# Side-chain swaps in a nanobody against Migration and invasion enhancer 1

The target was Migration and invasion enhancer 1: MSGDTGTTSVAPPPGETEPGHGVRIVVEYCEPCGFEATYLELASAVKEQYPGIEIESRLGGTGAFEIEINGQLVFSKLENGGFPYEKDLIEAIRRASNGEPLEKITNSRPPCVIL

The starting nanobody, numbered sequentially along its chain, was: QVQLVETGGGLVQPGGSLRLSCTASGFTSIFSSLNWVRQAPGKGLEWLSGISYSGNYIYYADSVKGRFTISRDNAKNTLYLQMNSLQPDDTAVYFCAKSDTFFPDGYGDIDELDYWGQGTQVTVSS

Computed backbone of the complex, before any changes:
């Protein structure tokens, strides 16, 4: 009698529940521009919502607020002029967590224009 | 869909106090600042105060500095405005409002505010 008791397909282990696992964010920002507060608020919110995330900063040039996820630049204030929308950064984090391709965020709040 | 609901308005005598609350629901993100804005009868919108997500960065318009105190309780998704020493020219509809970005440029810029509550009436009168 063949004991085929060990061939039951094993479901993936439970334990993949930590949001933000495998995601590393680096923000390069212009400290003299006052963007440290922006970074600290972003980092606080991101760590709270995504306990597995790694987030850090480095100083950048004038006007910089540049967000890299897993070594890939996903948002550039130097290119876009504003700050990213919350929904777009959340989607980028979701994609990174899932191993999906990251795309640059090209939407930002338009600069203040008196028209 | 983000929804903001203000409560706590009413009639108060000059020199009195009120505390406004704004409860946020439908949030899928909470990265941005929360703000109080008012509109007096026949006037435009006036930004009053803003508070960052962490509560570490707080700003006030000169017109209310020293009399109004903003605070937030992230566990309850609630924004507060304590208003002291109220005068008749504080009569207005008071709105809470939120930006759609992580850190809006220029606190005090009403054009940066994307979501608005329905408002609550405050009337200061003898």
């Amino acid at each position: 009698m063949s004991g085929d008791t060990g061939t039951t397909s094993v479901a993936p282990p439970p334990g993949e529940t930590e949001p933000g696992h495998g995601v590393r964010i680096v923000v390069e920002y212009c400290e003299p521009c006052g963007f440290e507060a922006t970074y600290l608020e972003l980092a606080s919110a991101v760590k709270e919502q995504y306990p597995g995330i790694e987030i850090e900063s480095r100083l950048g040039g004038t006007g910089a607020f540049e967000i890299e996820i897993n070594g890939q630049l996903v948002f550039s204030k130097l290119e876009n002029g504003g700050f990213p929308y919350e929904k777009d950064l959340i989607e980028a984090i979701r994609r990174a967590s899932n191993g999906e391709p990251l795309e640059k965020i090209t939407n930002s709040r338009p600069p203040c224009v008196i028209l | 869909q983000v929804q903001l609901v203000e409560t706590g308005g009413g009639l108060v005598q000059p020199g009195g106090s009120l505390r406004l609350s704004c409860t946020a629901s439908g949030f899928t993100s909470i990265f941005s600042s929360l703000n109080w804005v008012r509109q007096a009868p026949g006037k435009g919108l006036e930004w009053l105060s803003g508070i960052s997500y962490s509560g570490n960065y707080i700003y006030y318009a000169d017109s209310v500095k020293g009399r109004f105190t903003i605070s937030r309780d992230n566990a309850k998704n609630t924004l507060y405005l304590q208003m002291n020493s109220l005068q008749p020219d504080d009569t207005a509809v008071y709105f809470c409002a939120k930006s759609d970005t992580f850190f809006p440029d220029g606190y005090g810029d009403i054009d940066e505010l994307d979501y608005w509550g329905q408002g609550t009436q405050v009337t200061v009168s003898s």

All structures and outcomes here were computed predictions, and none came from an assay.

1. Thr101→Val/Gly106→Tyr was predicted to bind more tightly than the starting nanobody. In the binder's CDR3 loop, Val101 lay against target Tyr85 and Arg109 as threonine had, while position 106 made no lasting contact before or after. Trading a hydroxyl for a methyl may have suited the target's aromatic ring, although the two swaps were not tested separately. This mutant became the baseline.

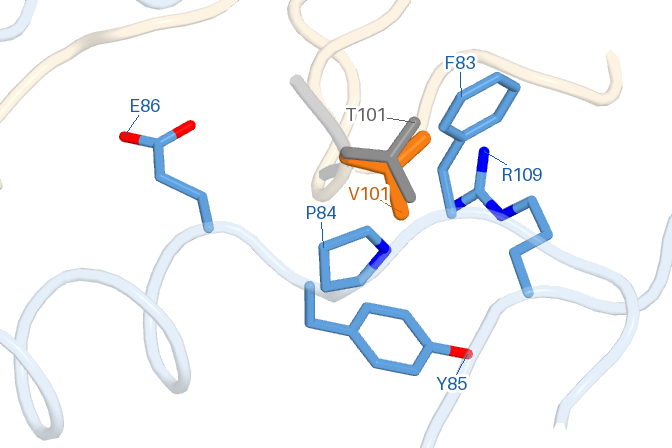
Thr101→Val near target Tyr85 and Arg109, with the old side chain in gray, the new one in orange and target residues in blue. The close-ups each come from a single predicted structure, whose polar contacts are dashed; the discussion ignores those that don't recur across predictions.

2. Ser52→Phe/Ser99→Asp scored below the baseline and was set aside. In CDR2, Phe52 still rested against target Glu41 but could not supply serine's hydrogen bond. In CDR3, Asp99 turned a hydrogen bond with target Arg109 into a salt bridge. Binder Ile30 also lost its backbone hydrogen bond to target Gln49, so the new charge pair may not have covered the losses.

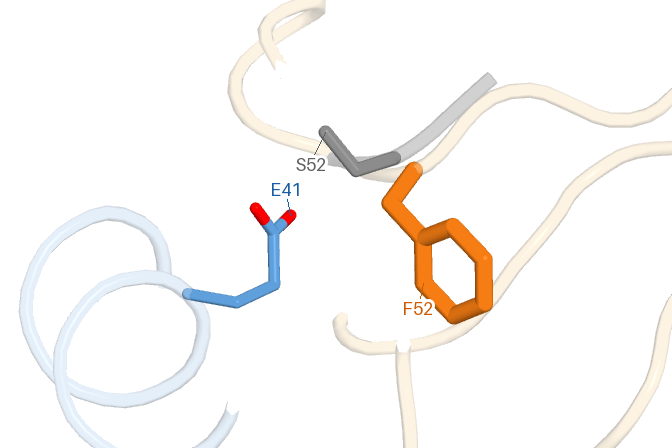
Ser52→Phe beside target Glu41.

3. Ile30→Asp/Leu34→Met/Ser99→Asp was predicted to be strongly deleterious. The mutant could not be placed reliably on the target, leaving no new contacts to read. In the baseline, Ile30 of CDR1 had a backbone hydrogen bond to target Gln49, Ser99 bonded to target Arg109, and Leu34 had no regular partner. A charge at position 30 may have disturbed CDR1, but no single swap could be blamed.

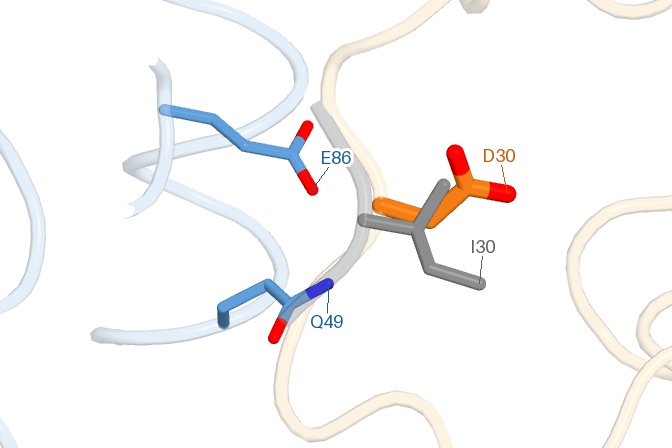
Ile30→Asp near target Gln49 and Glu86.

4. Tyr57→Val/Glu112→Asp/Asp114→Asn was predicted to bind more weakly. Tyr57 in CDR2 had covered target Ala37 and Glu41, whereas the smaller valine only grazed Glu41. In CDR3, Asp112 kept a salt bridge to target Arg109 but lost the backbone hydrogen bond, and uncharged Asn114 gave up its predecessor's bridge. Thinner contact at both sites plausibly explained the decline.

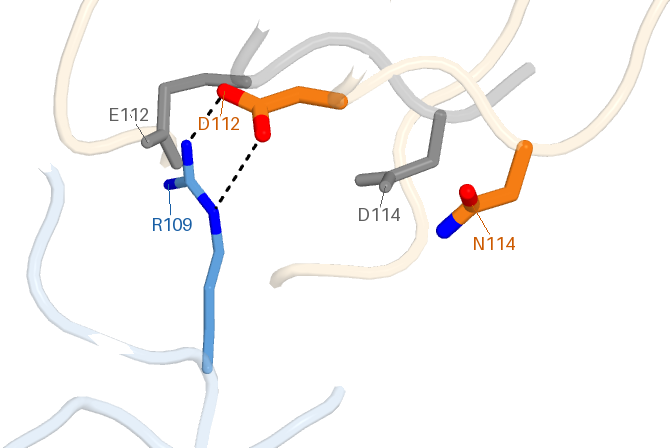
Glu112→Asp/Asp114→Asn around target Arg109.

5. Ile30→Leu/Ser54→Asp scored far below the baseline, and no trustworthy complex emerged. Ser54 in CDR2 had held target Glu41 through both backbone and side-chain hydrogen bonds. Aspartate would put a negative charge beside that glutamate, making repulsion a reasonable suspect, although the differently branched leucine near target Gln49 could also have contributed.

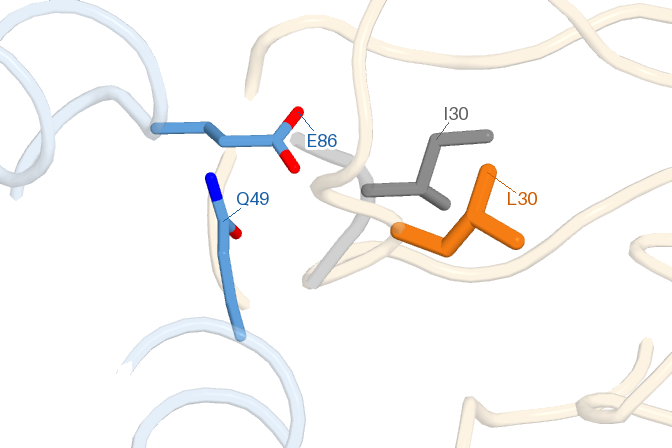
Ile30→Leu near target Gln49 and Glu86.

6. Thr28→Met/Ser99→Arg was predicted to be harmful. In CDR1, Thr28 had touched target Ile90, and the longer methionine reached target Glu86 and Lys87 as well. Arg99, however, replaced a hydrogen bond to target Arg109 with a close approach of positive charges. That repulsion, along with contacts lost by binder Ser29 and Ile30, may have outweighed the wider packing.

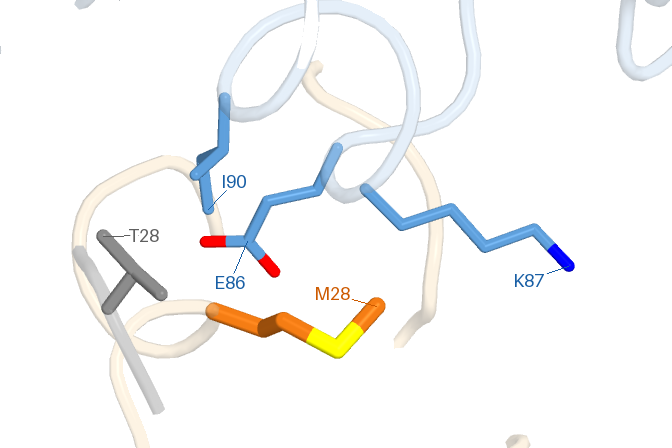
Thr28→Met near target Glu86, Lys87 and Ile90, with the old binder laid onto the new pose.

7. For Val101→Ala/Tyr106→Gly, the prediction was weaker binding. Alanine still met target Arg109 but no longer reached target Tyr85, and position 106 again had no stable partner. Binder Ile30 and Glu112 lost backbone hydrogen bonds too. The result suggested that position 101 needed enough bulk to reach the ring, though an indirect role for Tyr106 remained possible.

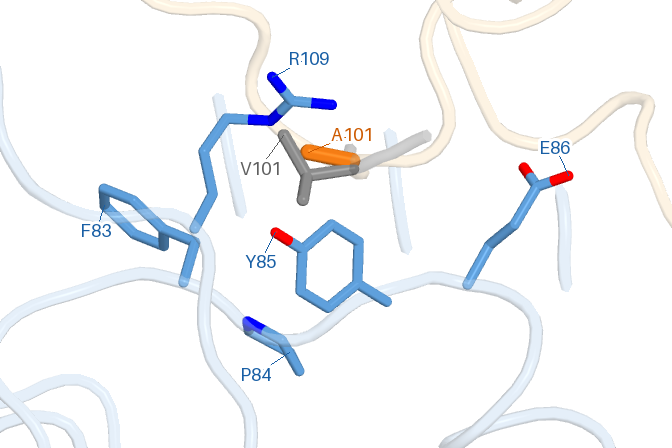
Val101→Ala near target Phe83, Tyr85 and Arg109.

8. Ser29→Gly/Ile30→Thr was predicted to be neutral, and the baseline stayed in place. Ser29 had hydrogen-bonded to target Gln49 and Tyr50 and leaned on target Ile90, while glycine only brushed this surface. Thr30 preserved the backbone hydrogen bond to target Gln49, perhaps because threonine branches like isoleucine. The contacts did not explain why losing the serine's bonds cost so little.

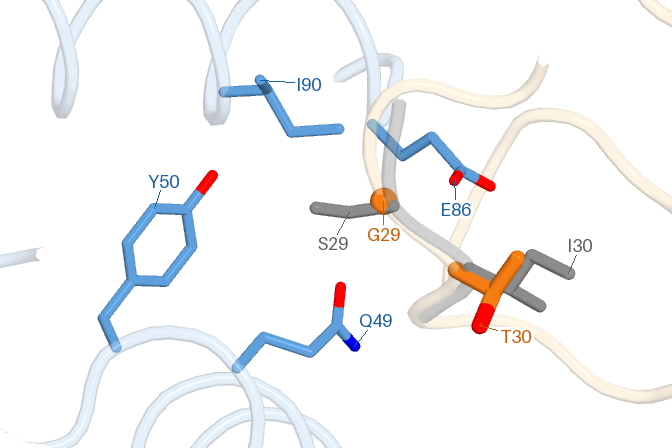
Ser29→Gly/Ile30→Thr beside target Gln49, Tyr50 and Ile90.

9. Ile30→Leu/Ser52→Ala/Tyr53→Leu was predicted to be very harmful, with no dependable binding arrangement. Tyr53 in CDR2 had stretched along a target helix, over Ser44, Ala45, Glu48 and Gln49, and had hydrogen-bonded to Glu48. The swaps removed its ring and hydroxyl, along with the Ser52 hydroxyl that bonded to target Glu41. This may have loosened CDR2, though Leu30 was also present, as in mutant 5.

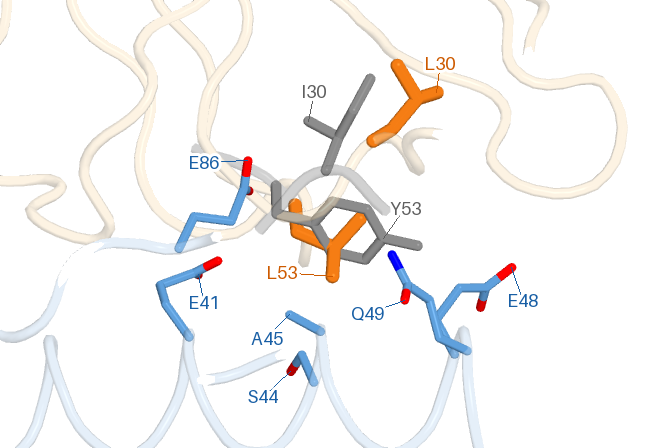
Ile30→Leu/Tyr53→Leu near target Glu41, Ala45, Glu48 and Gln49.

10. Ser54→Asn/Glu112→Asp scored below the baseline. Asn54 retained the backbone hydrogen bond to target Glu41, but its side chain now bonded to target Ser44. Asp112 kept the salt bridge to target Arg109 without the backbone hydrogen bond, as in mutant 4. Both swaps were chemically mild, so side-chain length seemed to matter at one or both sites.

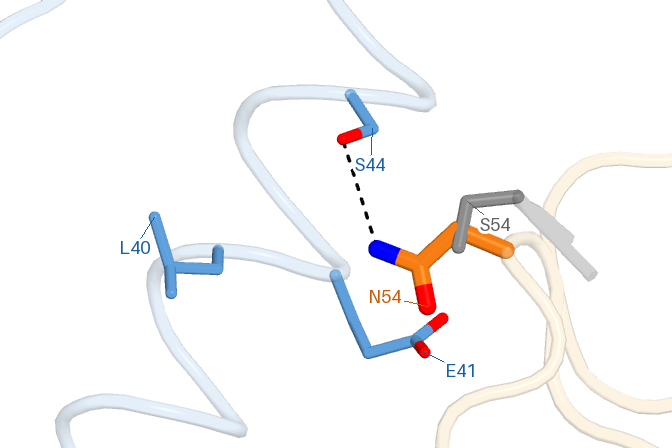
Ser54→Asn beside target Leu40, Glu41 and Ser44.

11. Ser29→Asp/Asp100→Glu/Glu112→Ser was predicted to be deleterious. Asp29 still hydrogen-bonded to target Tyr50 but merely touched target Gln49. In CDR3, Glu100 preserved both the packing against target Tyr85 and the main-chain pairing with target Glu86. Ser112 kept a backbone hydrogen bond to target Arg109 but could not form a salt bridge, a likely part of the cost.

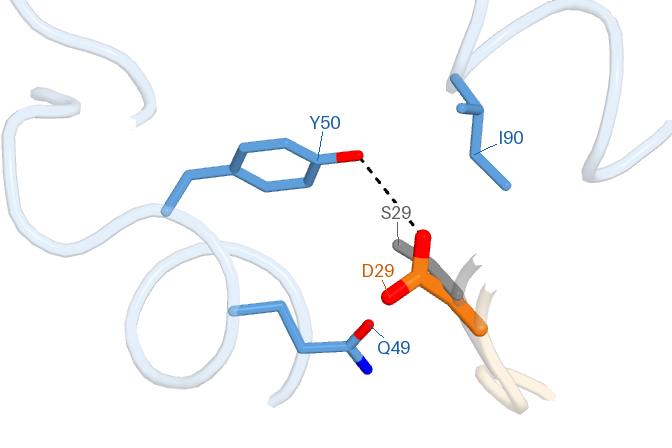
Ser29→Asp near target Gln49, Tyr50 and Ile90.

12. With Tyr57→Ala/Ser99→Asp, the nanobody was predicted to bind more weakly. Alanine gave up the tyrosine's contacts with target Ala37 and Glu41. Asp99 formed a salt bridge to target Arg109 in place of a hydrogen bond, but binder Asp100 now sat near the like charge of target Glu86. Lost packing and repulsion could each have offset the bridge.

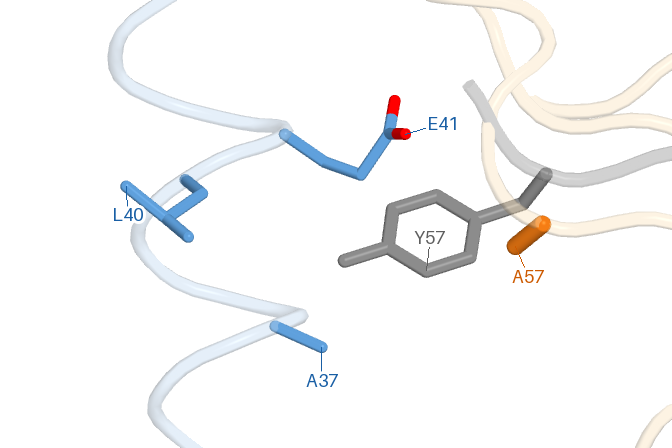
Tyr57→Ala near target Ala37, Leu40 and Glu41.

13. Leu34→Met/Ser99→Asp/Val101→Thr scored below the baseline. Position 34 remained without a steady contact, and this time Asp99 only skimmed target Glu86 and Arg109, leaving serine's hydrogen bond unreplaced. Thr101 met target Tyr85 and Arg109 as valine had, but with a more polar surface. Placing an acid near an arginine evidently did not guarantee a salt bridge.

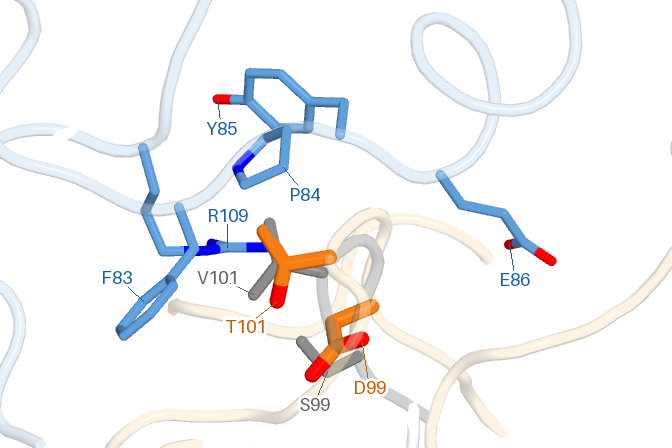
Ser99→Asp/Val101→Thr near target Tyr85, Glu86 and Arg109.

14. Phe31→Tyr/Val101→Thr was predicted to be harmful. Phe31 in CDR1 had nestled between target helices. Tyrosine stayed against target Ala45, Glu86 and Ile90 and reached Leu89, but lost target Leu42, Val46, Gln49 and Tyr50, as well as the backbone hydrogen bond to Glu86. Its hydroxyl probably fitted poorly in this largely nonpolar pocket. Thr101 added a hydrogen bond to target Arg109 without rescuing the mutant.

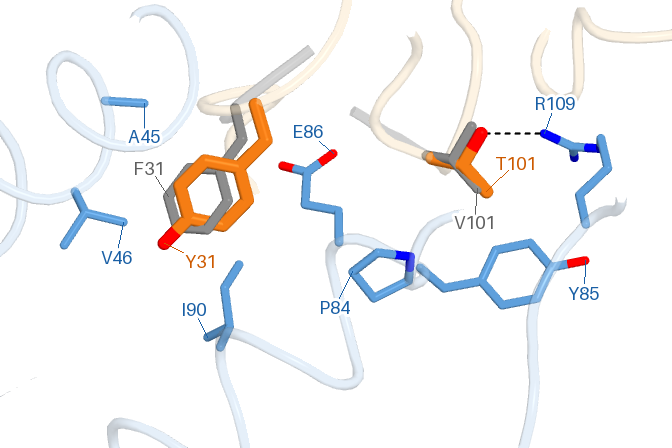
Phe31→Tyr/Val101→Thr among target Ala45, Val46, Tyr85, Glu86, Ile90 and Arg109.

15. Ser52→Asn/Ser54→Asn was predicted to bind much more weakly, and its placement on the target was uncertain. Both serines had hydrogen-bonded to target Glu41. Asparagine can also donate hydrogen bonds, but two longer amides may have been unable to reproduce the geometry of the hydroxyls. Asn54 had now appeared in two losing mutants, though never alone.

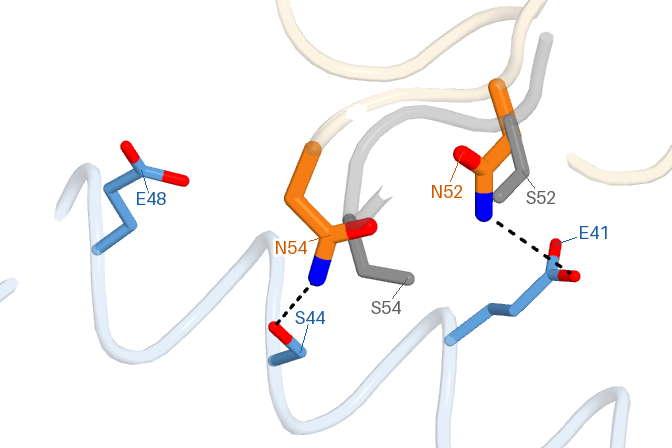
Ser52→Asn/Ser54→Asn near target Glu41, Ser44 and Glu48.

16. Ser52→Phe/Tyr57→Leu/Asp114→Ala was predicted to be beneficial and became the new baseline. Phe52 and Leu57 both lay against target Glu41. Yet the Ser52 hydrogen bond, the Tyr57 contact with target Ala37 and the Asp114 salt bridge to target Arg109 all disappeared, so the contacts did not readily explain the gain. Phe52 had been in a losing mutant when Tyr57 was present, and the smaller leucine may have accommodated its ring better.

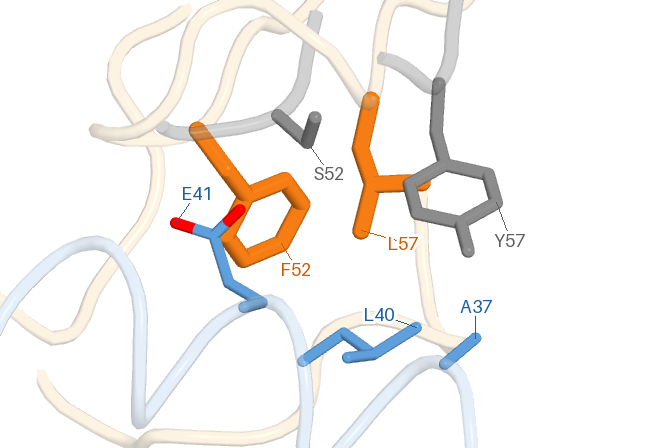
Ser52→Phe/Tyr57→Leu near target Ala37, Leu40 and Glu41.

17. Ser99→Asp/Asp105→Gly scored far above that baseline and replaced it. Ser99 had by now lost steady contact with the target, and aspartate formed a salt bridge to target Arg109. Gly105 gave up a hydrogen bond to target Thr38, while binder Thr28 and Ser29 gained contacts with target Ile90 and Tyr50, respectively. Every earlier mutant with Asp99 had fared worse, but all had carried Asp105 and Asp114. Removing those acids may have eased charge crowding, or glycine may have let CDR3 settle differently.

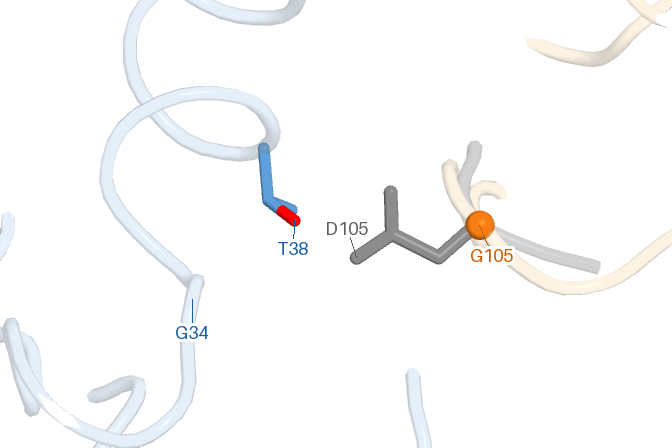
Asp105→Gly near target Gly34 and Thr38.

18. Phe52→Ser/Val101→Thr was predicted to be strongly deleterious and was not kept. Ser52 recovered its hydrogen bond to target Glu41, but Thr101 lacked the contact that valine now made with target Phe83. Binder Thr28 and Ser29 also lost their recent gains. Nonpolar packing at one or both swapped positions appeared to be worth more here than the restored hydroxyls.

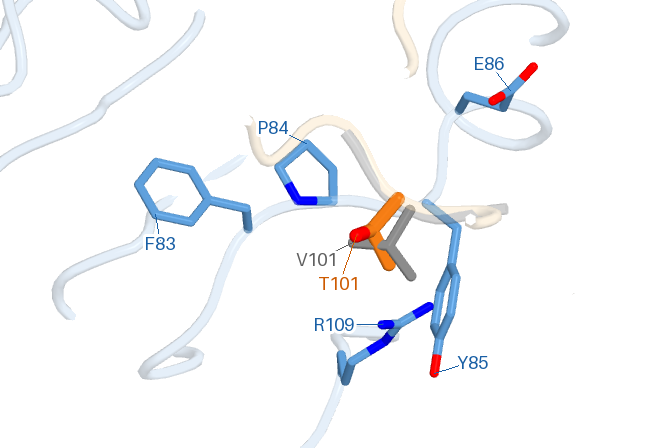
Val101→Thr near target Phe83, Tyr85 and Arg109.

The best design was mutant 17, which carried Ser52→Phe/Tyr57→Leu/Ser99→Asp/Thr101→Val/Asp105→Gly/Gly106→Tyr/Asp114→Ala. It was predicted to bind far more tightly than the starting nanobody, through a confidently modelled interface.

Its sequence was: QVQLVETGGGLVQPGGSLRLSCTASGFTSIFSSLNWVRQAPGKGLEWLSGIFYSGNLIYYADSVKGRFTISRDNAKNTLYLQMNSLQPDDTAVYFCAKDDVFFPGYYGDIDELAYWGQGTQVTVSS

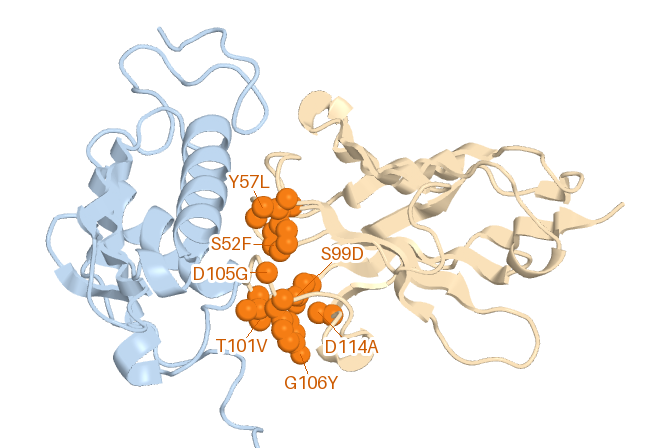
The final complex, with the target in pale blue, the binder in pale orange and side chains that differ from the start as orange spheres.

Overall, the predictions favored a binder with nonpolar side chains on the target's helices and the adjoining loop. Binder Phe31 filled the pocket lined by target Leu42, Ala45, Val46 and Ile90, and Tyr53 lay along the helix nearby. At binder position 101, facing target Phe83 and Tyr85, designs with valine fared better than those with alanine or threonine. Binder Phe102, which was never varied, contacted target Leu42, Phe65 and Leu89.

Around the target's charged residues, the predictions favored particular combinations. Target Glu41 was best served by a small hydrogen-bond donor, binder Ser54, with Phe52 and Leu57 packed alongside. Target Glu86 paired with binder Lys98 and made backbone hydrogen bonds with binder Phe31, Ser32 and Asp100. Target Arg109 was met by acids at binder positions 99, 100 and 112, in a loop that had shed those at 105 and 114.

The predictions disfavored binders with arginine at 99, tyrosine at 31, aspartate or asparagine at 54, aspartate or leucine at 30, valine or alanine at 57, or a shortened side chain at 112. Each of these came with other swaps, so the cautions apply most firmly to the combinations tried. As Phe52 and Asp99 showed, a residue from a losing mutant could still belong in the best predicted design once other positions had changed.